Biochemist: The target is a DUF2513 domain-containing protein from Bacillota.

Target sequence: MNNIFNSTFEVSLRILIILSEYQDTHISTDTIAAIDFISIYGAEFEISDTNLHGDNIFKFSEFTSRRTLIQQGVKKLVLQNLISVLPSEDGFTYHINNNGRKYINLFESNYAHTYKEMCHKARQFILNRTEKDVLKMINELSIYSLKKRGI

Starting binder: MKEKKEEKELKKELEKIIKKAEKLYEKYKREGVSNLEIFLLMMLLAFEISYAEKIIKNSPEEYKKAKELLKEAEKELEKLAKVFEKLQKEKKQ

Predicted complex (target, then binder):
């Protein structure tokens, strides 16, 4: 199925919700990608009973390809004046601005609320970990998963 | 068995919604890229479609949730169509 909605628009709402959970804290796209992955596949990290995207055997290959979509999503959100960018020593970081907060509060979707709840849990899960350690943990889960499939 | 038939019906409904959404996306690229309301509705629509697709593929026990997401996606499609209609009227004036 060739679906252009599996692209930047799909990721943009999730990015906005993630940055809403981080409030005034500015974070990198790598942290955004990690939080998104942990939120969707929370059972893999023992922070929920089920995965929001179910039993998806391609979840780790999706993590890799989604990083490009996240880069595109933050650009769209900046252009729409929903998030702001702040340069740092190692690249760009992002935070939700007043417009973004205003408009995200107007969404009345139970399923966006479910994702937001998982973002809160994911943020708590990584609270005392570095970005590097979180990315290493995801990579190690990917390698373990491939060994179980015999790849 | 029963899940295979229900999966086919959900995939067919999903396909119809995706085709409608792609037509509006082509309008967006031509007419709506600077419109914040259209952008917000497109984000929500894409989120709902993607989530429903993942449930249909991976979570037969949650097919009720997929049906609800597709209903919400139809509502977003109707809202988008009205916003585009409003823009077209404003340009004629």
């Amino acid at each position: 199925m060739n679906n252009i909605f599996n692209s930047t628009f799909e990721v943009s709402l999730r990015i906005l919700i993630i940055l809403s959970e981080y409030q005034d804290t500015h974070i990198s796209t790598d942290t955004i990608a990690a939080i998104d992955f942990i939120s969707i596949y929370g059972a893999e990290f023992e922070i929920s009973d089920t995965n929001l995207h179910g039993d998806n055997i391609f979840k780790f290959s999706e993590f890799t390809s989604r990083r490009t979509l996240i880069q595109q999503g933050v650009k769209k959100l900046v252009l729409q004046n929903l998030i702001s960018v702040l340069p740092s020593e190692d690249g760009f970081t992002y935070h939700i601005n007043n417009n973004g907060r205003k408009y995200i509060n107007l969404f009345e979707s139970n399923y966006a609320h479910t994702y937001k709840e998982m973002c809160h849990k994911a943020r708590q899960f990584i609270l005392n970990r570095t970005e590097k350690d979180v990315l290493k943990m995801i990579n190690e889960l990917s390698i373990y998963s491939l060994k179980k499939r015999g790849i | 068995m029963k899940e295979k038939k229900e999966e086919k019906e959900l995939k067919k409904e999903l396909e119809k919604i995706i085709k409608k959404a792609e037509k509006l996306y082509e309008k967006y690229k031509r007419e709506g890229v600077s419109n914040l309301e259209i952008f917000l509705l497109m984000m929500l629509l894409a989120f709902e479609i993607s989530y429903a697709e993942k449930i249909i593929k991976n979570s037969p026990e949650e097919y009720k949730k997929a049906k609800e997401l597709l209903k919400e996606a139809e509502k977003e499609l109707e809202k988008l169509a009205k916003v585009f209609e409003k823009l077209q009227k404003e340009k004629k004036q």

Structural biologist: Every structure and binding outcome here comes from computation, not measurement.

Biochemist: True or false: with E13D and F47M, the binder is predicted to bind less well than the starting design.

Structural biologist: True, by a wide margin. F47, on the binder's second helix, lies against the target's L13, R14, Y111, A112 and Y115. Methionine keeps only L13 and Y111, although binder K54 gains a salt bridge to target E10. Position 13, on the first helix, makes no lasting contact either way, so losing the broad ring is the likelier cause. The starting design remains the incumbent.

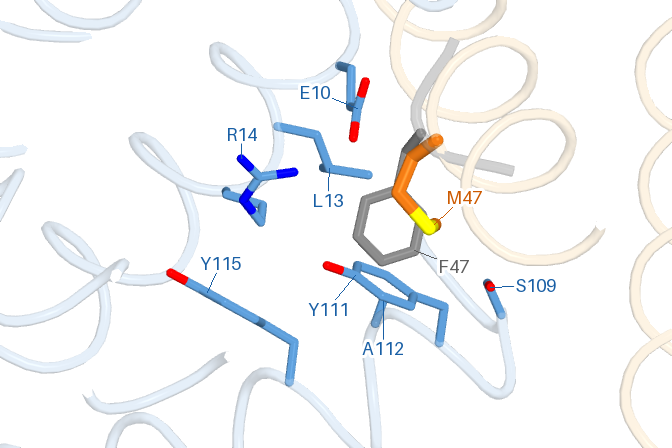
F47M beside target L13, R14, Y111, A112 and Y115, with the old side chain gray, the new one orange and target residues blue. These views use one predicted model apiece and draw its polar contacts as dashes; the text goes by what most predictions agree on, which may be fewer bonds.

Biochemist: Does the L36E, F39R, E53F variant retain, exceed or fall short of the incumbent's predicted binding?

Structural biologist: It falls far short, with no reliable placement on the target. All these sites are on the second helix. In the incumbent, L36 touches target L82 and Y103, F39 sits among target F9, K76, L77, Q80 and L82, and E53 hydrogen-bonds to target N6. The swaps put charges into a largely greasy patch and remove a hydrogen bond, any of which could matter.

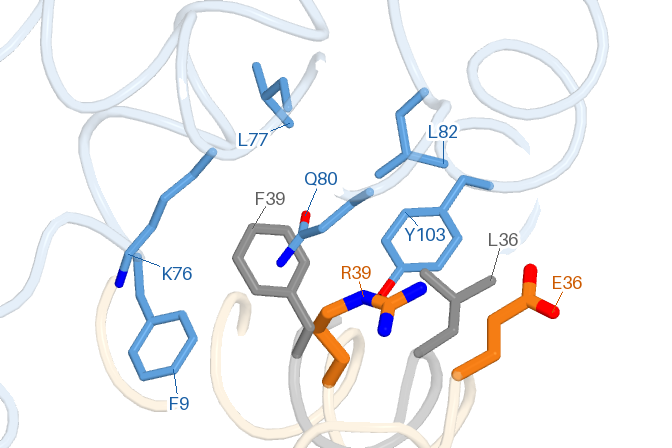
F39R and L36E with target F9, K76, L77, Q80, L82 and Y103.

Biochemist: How does F39H, Y51V, L69D compare in predicted affinity?

Structural biologist: It is far weaker, and the complex is uncertain. Histidine is smaller and more polar than F39. Binder Y51 normally meets target L52 and Y111, and L69, on the third helix, also meets Y111. Nonpolar contact is probably lost at both patches.

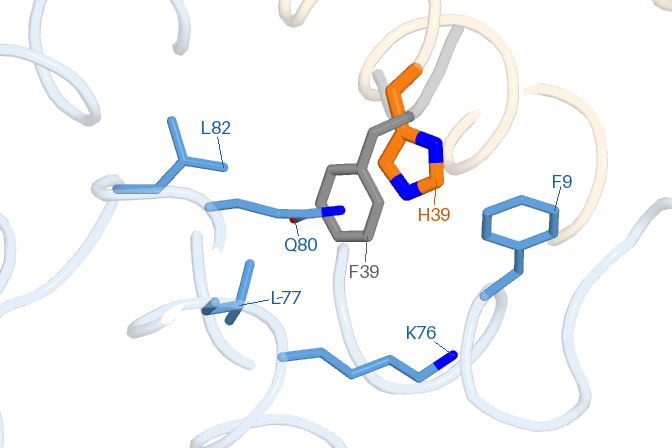
F39H with target F9, K76, L77, Q80 and L82.

Biochemist: True or false: Y28H with K65E lowers predicted binding.

Structural biologist: False; it improves, and this variant becomes the incumbent. Y28, on the first helix, touched target F9, and K65, on the third, touched target Y111. Neither replacement keeps a persistent contact, but the binder settles differently. Its A21 and Y25 leave the target's I4, F5 and F9, while M43 reaches target L77, A81 reaches target F5, and E48 hydrogen-bonds to target S109. The new seating may explain the gain, though neither swap can be credited alone.

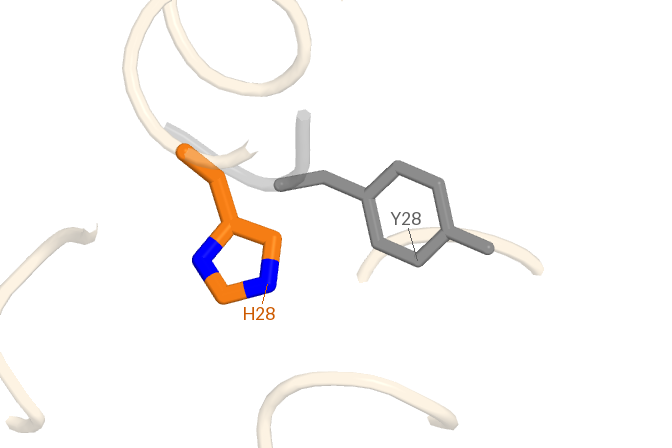
Y28H, with the old binder laid onto the new pose and no target residue near enough to draw.

Biochemist: Does E13L, M43I, E48Q retain, exceed or fall short of the new incumbent?

Structural biologist: Its predicted binding falls far short. M43, on the second helix, reaches target F9, S12, L13 and L77. The shorter, branched isoleucine keeps F9 and S12 and finds F107, but loses both leucines. Binder positions 13 and 48 also let go of target S109, so poorer packing and a lost hydrogen bond may both contribute.

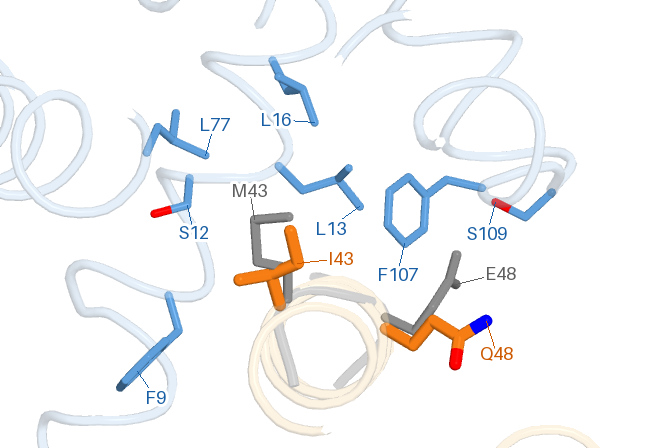
M43I and E48Q with target F9, S12, L13, L77, F107 and S109.

Biochemist: How does A46R, F47H, Y51Q compare?

Structural biologist: It is predicted to be much weaker, with no dependable bound arrangement. Binder A46 sits against target F9 and E10, where arginine may be too bulky. The other swaps put more polar groups in place of the rings lying against target Y111.

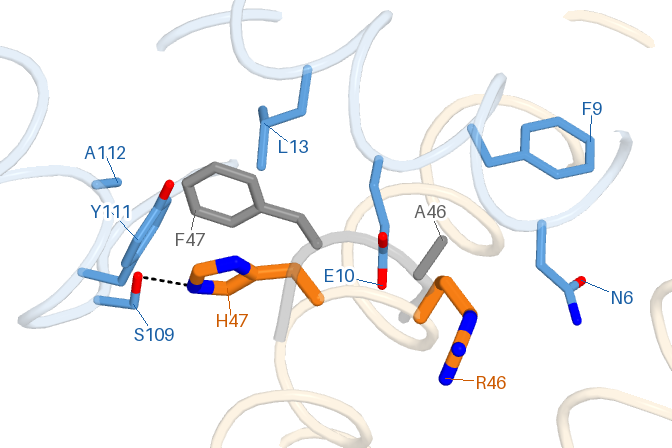
F47H and A46R with target F9, E10, L13, Y111 and A112.

Biochemist: True or false: F39Y, M43S, A46N is expected to bind less well than the incumbent.

Structural biologist: True, far less well, and its position on the target is unresolved. All these sites touch target F9 in the incumbent, and each swap adds polarity. Burying polar groups without partners is costly, which may be the trouble, but I cannot single out tyrosine's hydroxyl.

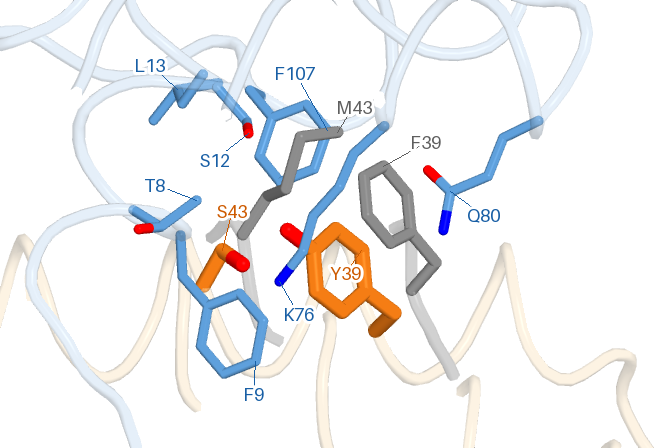
F39Y and M43S with target F9, S12, L13, K76 and Q80.

Biochemist: Does K20R with A46E retain, exceed or fall short of the incumbent's modelled binding?

Structural biologist: It falls short. Binder K20, on the first helix, only grazes target L106, whereas arginine hydrogen-bonds to its backbone. E46 extends to target N6 and S7 and bonds to the backbone of F9 and E10, while binder M42 loses target F5. Burying a charge near the target's acidic E10 may cost more than the new bonds repay.

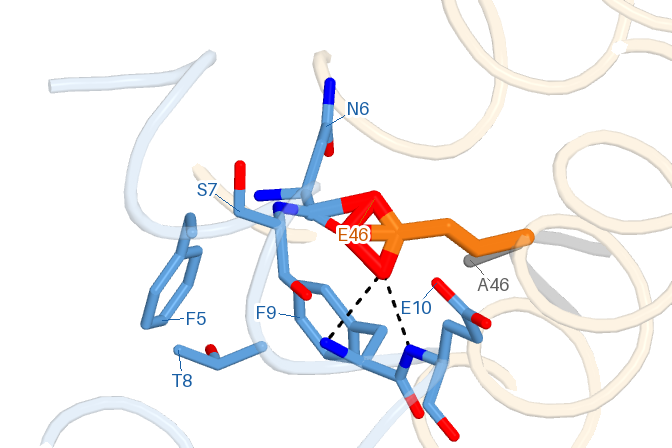
A46E with target F5, N6, S7, F9 and E10.

Biochemist: Where does L36D, F39M, E48Y stand in predicted affinity?

Structural biologist: Far below the incumbent, with no trustworthy complex. Aspartate brings charge to the leucine's site by target L82 and Y103, methionine lacks F39's flat ring, and tyrosine replaces the carboxylate that bonds to target S109. Their effects cannot be separated.

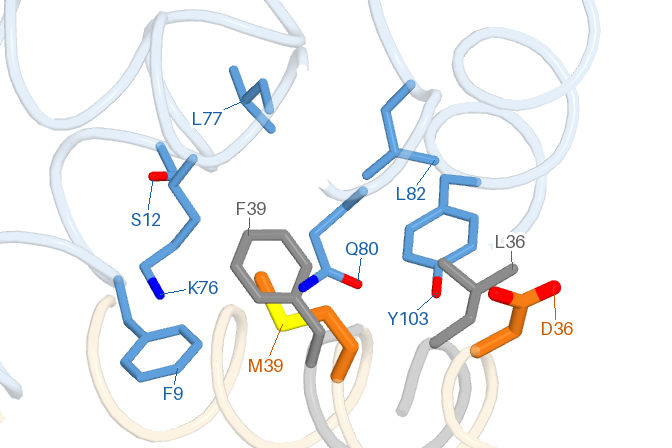
F39M and L36D with target F9, K76, L77, Q80, L82 and Y103.

Biochemist: True or false: F47Y with K54R weakens predicted binding.

Structural biologist: True, greatly. Tyrosine keeps most of F47's neighbors and hydrogen-bonds to the backbone of target Y111, but loses target I17. At binder 54, further along the same helix, arginine keeps lysine's contact with target H53, adds a hydrogen bond to it and forms a salt bridge with target E10, but approaches the target's positive R14. Binder M42 also loses target F5. Repulsion or a poorly accommodated hydroxyl might contribute, though the contacts hardly explain so large a drop.

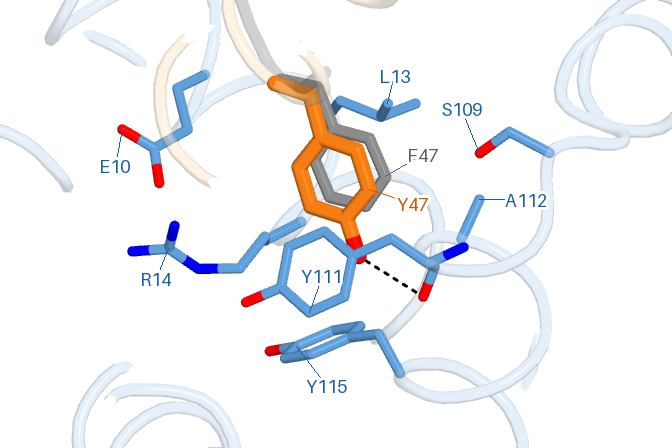
F47Y with target E10, L13, R14, Y111, A112 and Y115.

Biochemist: Does E13M, F39I, E48Q retain, exceed or fall short?

Structural biologist: It falls far short in the predictions, which cannot place it with confidence. Isoleucine is greasy but may not fill F39's space between target F9 and L82. Both binder glutamates that meet target S109 change too, so shape is only one candidate.

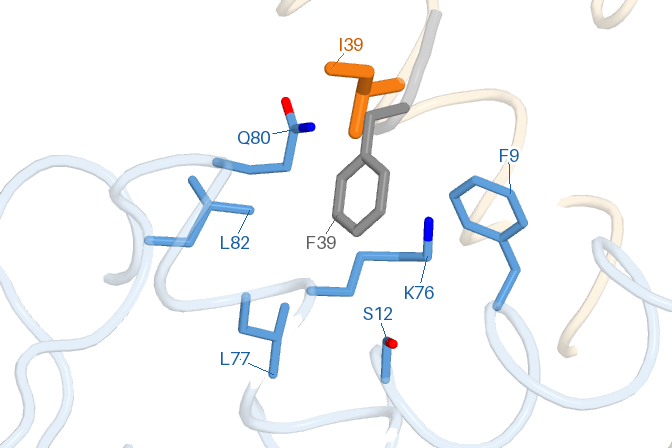
F39I with target F9, K76, L77, Q80 and L82.

Biochemist: How does L36N, E48D, K54R compare?

Structural biologist: It is predicted to bind less well. Binder D48 preserves the hydrogen bond to target S109, and R54 adds one to target H53. N36 keeps target Y103 but loses L82, suggesting that leucine's greasy reach is useful there.

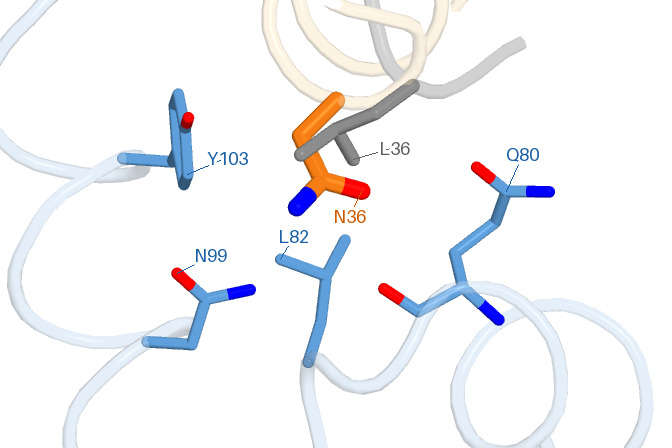
L36N with target Q80, L82, N99 and Y103.

Biochemist: True or false: E13L with F39S reduces predicted affinity.

Structural biologist: True, sharply, and no convincing complex emerges. Serine would leave most of F39's space empty, while leucine removes the polar group beside target S109. Every replacement of F39 so far has left the binder's placement uncertain, though always alongside other swaps.

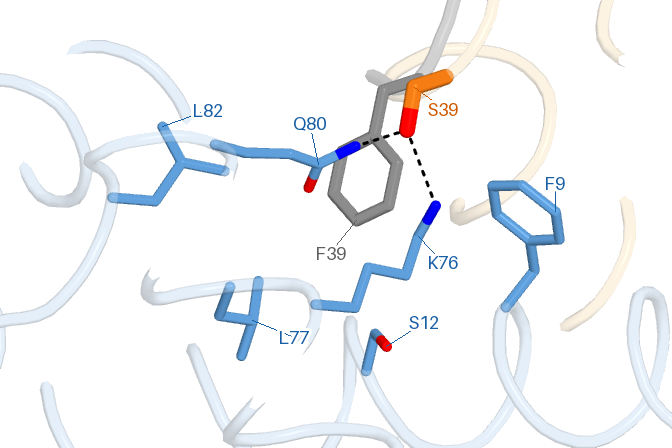
F39S with target F9, K76, L77, Q80 and L82.

Biochemist: Does L44I, Y51P, E78K retain, exceed or fall short of the incumbent's computed binding?

Structural biologist: It falls far short. Binder I44 keeps leucine's contact with target F107 and adds Y103, and P51 still touches target Y111. On the third helix, E78 met target M1, whereas lysine just brushes F5. Meanwhile binder L36 loses target L82 and Y103, and L40 loses F107. Proline lacks a backbone hydrogen-bond donor and may distort the second helix, but that is an inference.

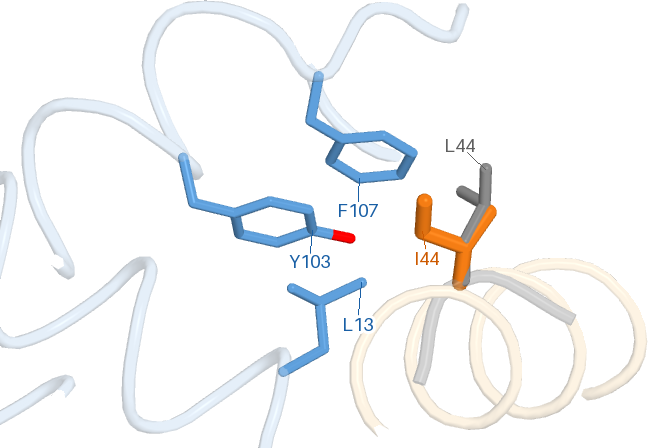
L44I with target L13, Y103 and F107.

Biochemist: How does M43A with K54R compare?

Structural biologist: Its predicted affinity is far lower. Alanine only skims target F9, E10 and L13, where methionine reached in to S12 and L77 as well. R54 again bonds to target H53. It also appears in a variant with a milder loss, so I suspect the cavity left at binder 43.

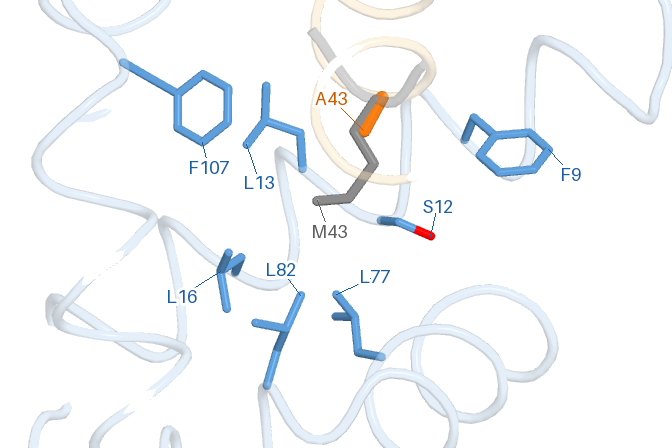
M43A with target F9, S12, L13 and L77.

Biochemist: True or false: A46H with F47R is expected to bind less well.

Structural biologist: True, much less well, with no reliable docking. Histidine may crowd target F9 and E10, while arginine would put a positive charge on F47's site beside the target's L13, I17 and positively charged R14.

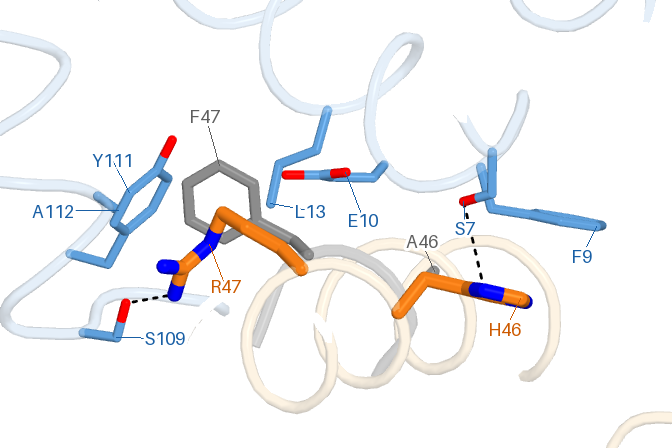
F47R and A46H with target F9, E10, L13, Y111 and A112.

Biochemist: Does E13K with E48R retain, exceed or fall short?

Structural biologist: Predicted binding falls far short. Binder K13 loses target S109, and R48 trades the hydrogen bond there for a glancing touch. The binder moves, regaining the starting design's contacts with target N3, I4 and F5, while M43 loses target L77, A81 loses F5 and F84 loses F9. The acidic pair may help hold the incumbent's seating.

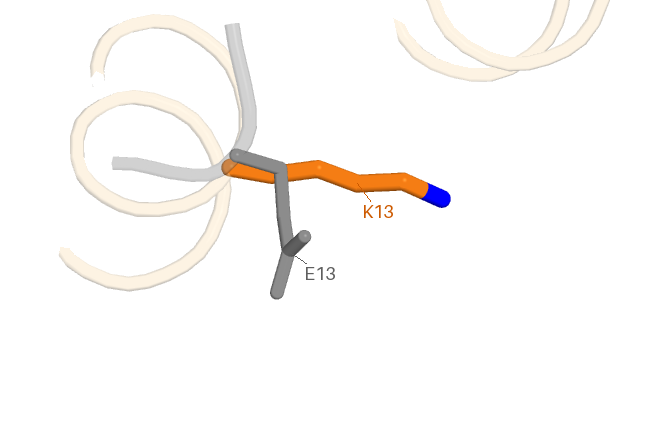
E13K, with the old binder laid onto the new pose and no target residue near enough to draw.

Biochemist: How does K12Q, E13D, N58Q compare in predicted affinity?

Structural biologist: It outperforms the incumbent and replaces it. Binder K12 had no lasting contact, but Q12 hydrogen-bonds to target N110. D13 keeps target S109 and bonds to N110 and the backbone of N110 and Y111, fitting aspartate's knack for capping the start of a helix. Nearby, binder E9 and K16 gain bonds to target N110 and E108. At the far end of the second helix, Q58 reaches the backbone of target H53, which asparagine did not in this seating. No swap is isolated. E13D made no such contacts alongside F47M, so its role probably depends on seating and neighbors.

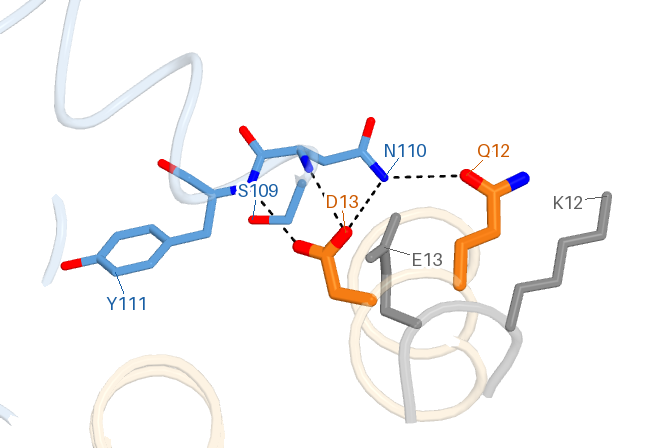
E13D and K12Q with target S109, N110 and Y111.

Biochemist: Which design is best overall?

Structural biologist: That one, carrying K12Q, E13D, Y28H, N58Q and K65E. It is predicted to bind far better than the start, with a confidently modelled interface.

Final binder: MKEKKEEKELKQDLEKIIKKAEKLYEKHKREGVSNLEIFLLMMLLAFEISYAEKIIKQSPEEYKEAKELLKEAEKELEKLAKVFEKLQKEKKQ

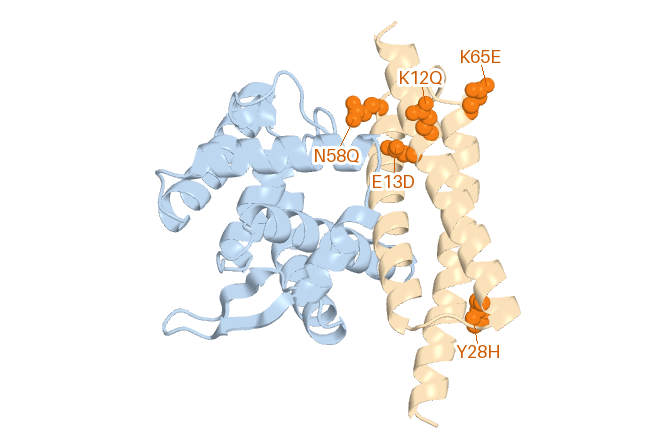
The whole final complex, with the target pale blue, the binder pale orange and side chains that differ from the start as orange spheres.

Biochemist: What does this target want from a binder?

Structural biologist: The predictions favor a greasy second helix with polar contacts around it, though these lessons all come from combined swaps. Keep phenylalanine at binder 39, by target F9, L77 and L82, and at 47, by target L13, Y111 and A112. Between them, the models favor a long, flexible methionine at 43 and a small alanine at 46, with L36, L40 and L44 covering the target's L82, Y103 and F107, and Y51 against its Y111.

At the rim, they favor an acidic residue at binder 48 for target S109, aspartate at 13 and glutamine at 12 for target N110 and its neighbors, and glutamine at 58 for the target's H53 backbone. Avoid charged, polar or undersized replacements in the greasy core, bulk at 46, proline within the helix, and positive charges at 13 and 48 together. Extra hydrogen bonds do not ensure better predicted binding; they accompany a gain where the core side chains stay unchanged.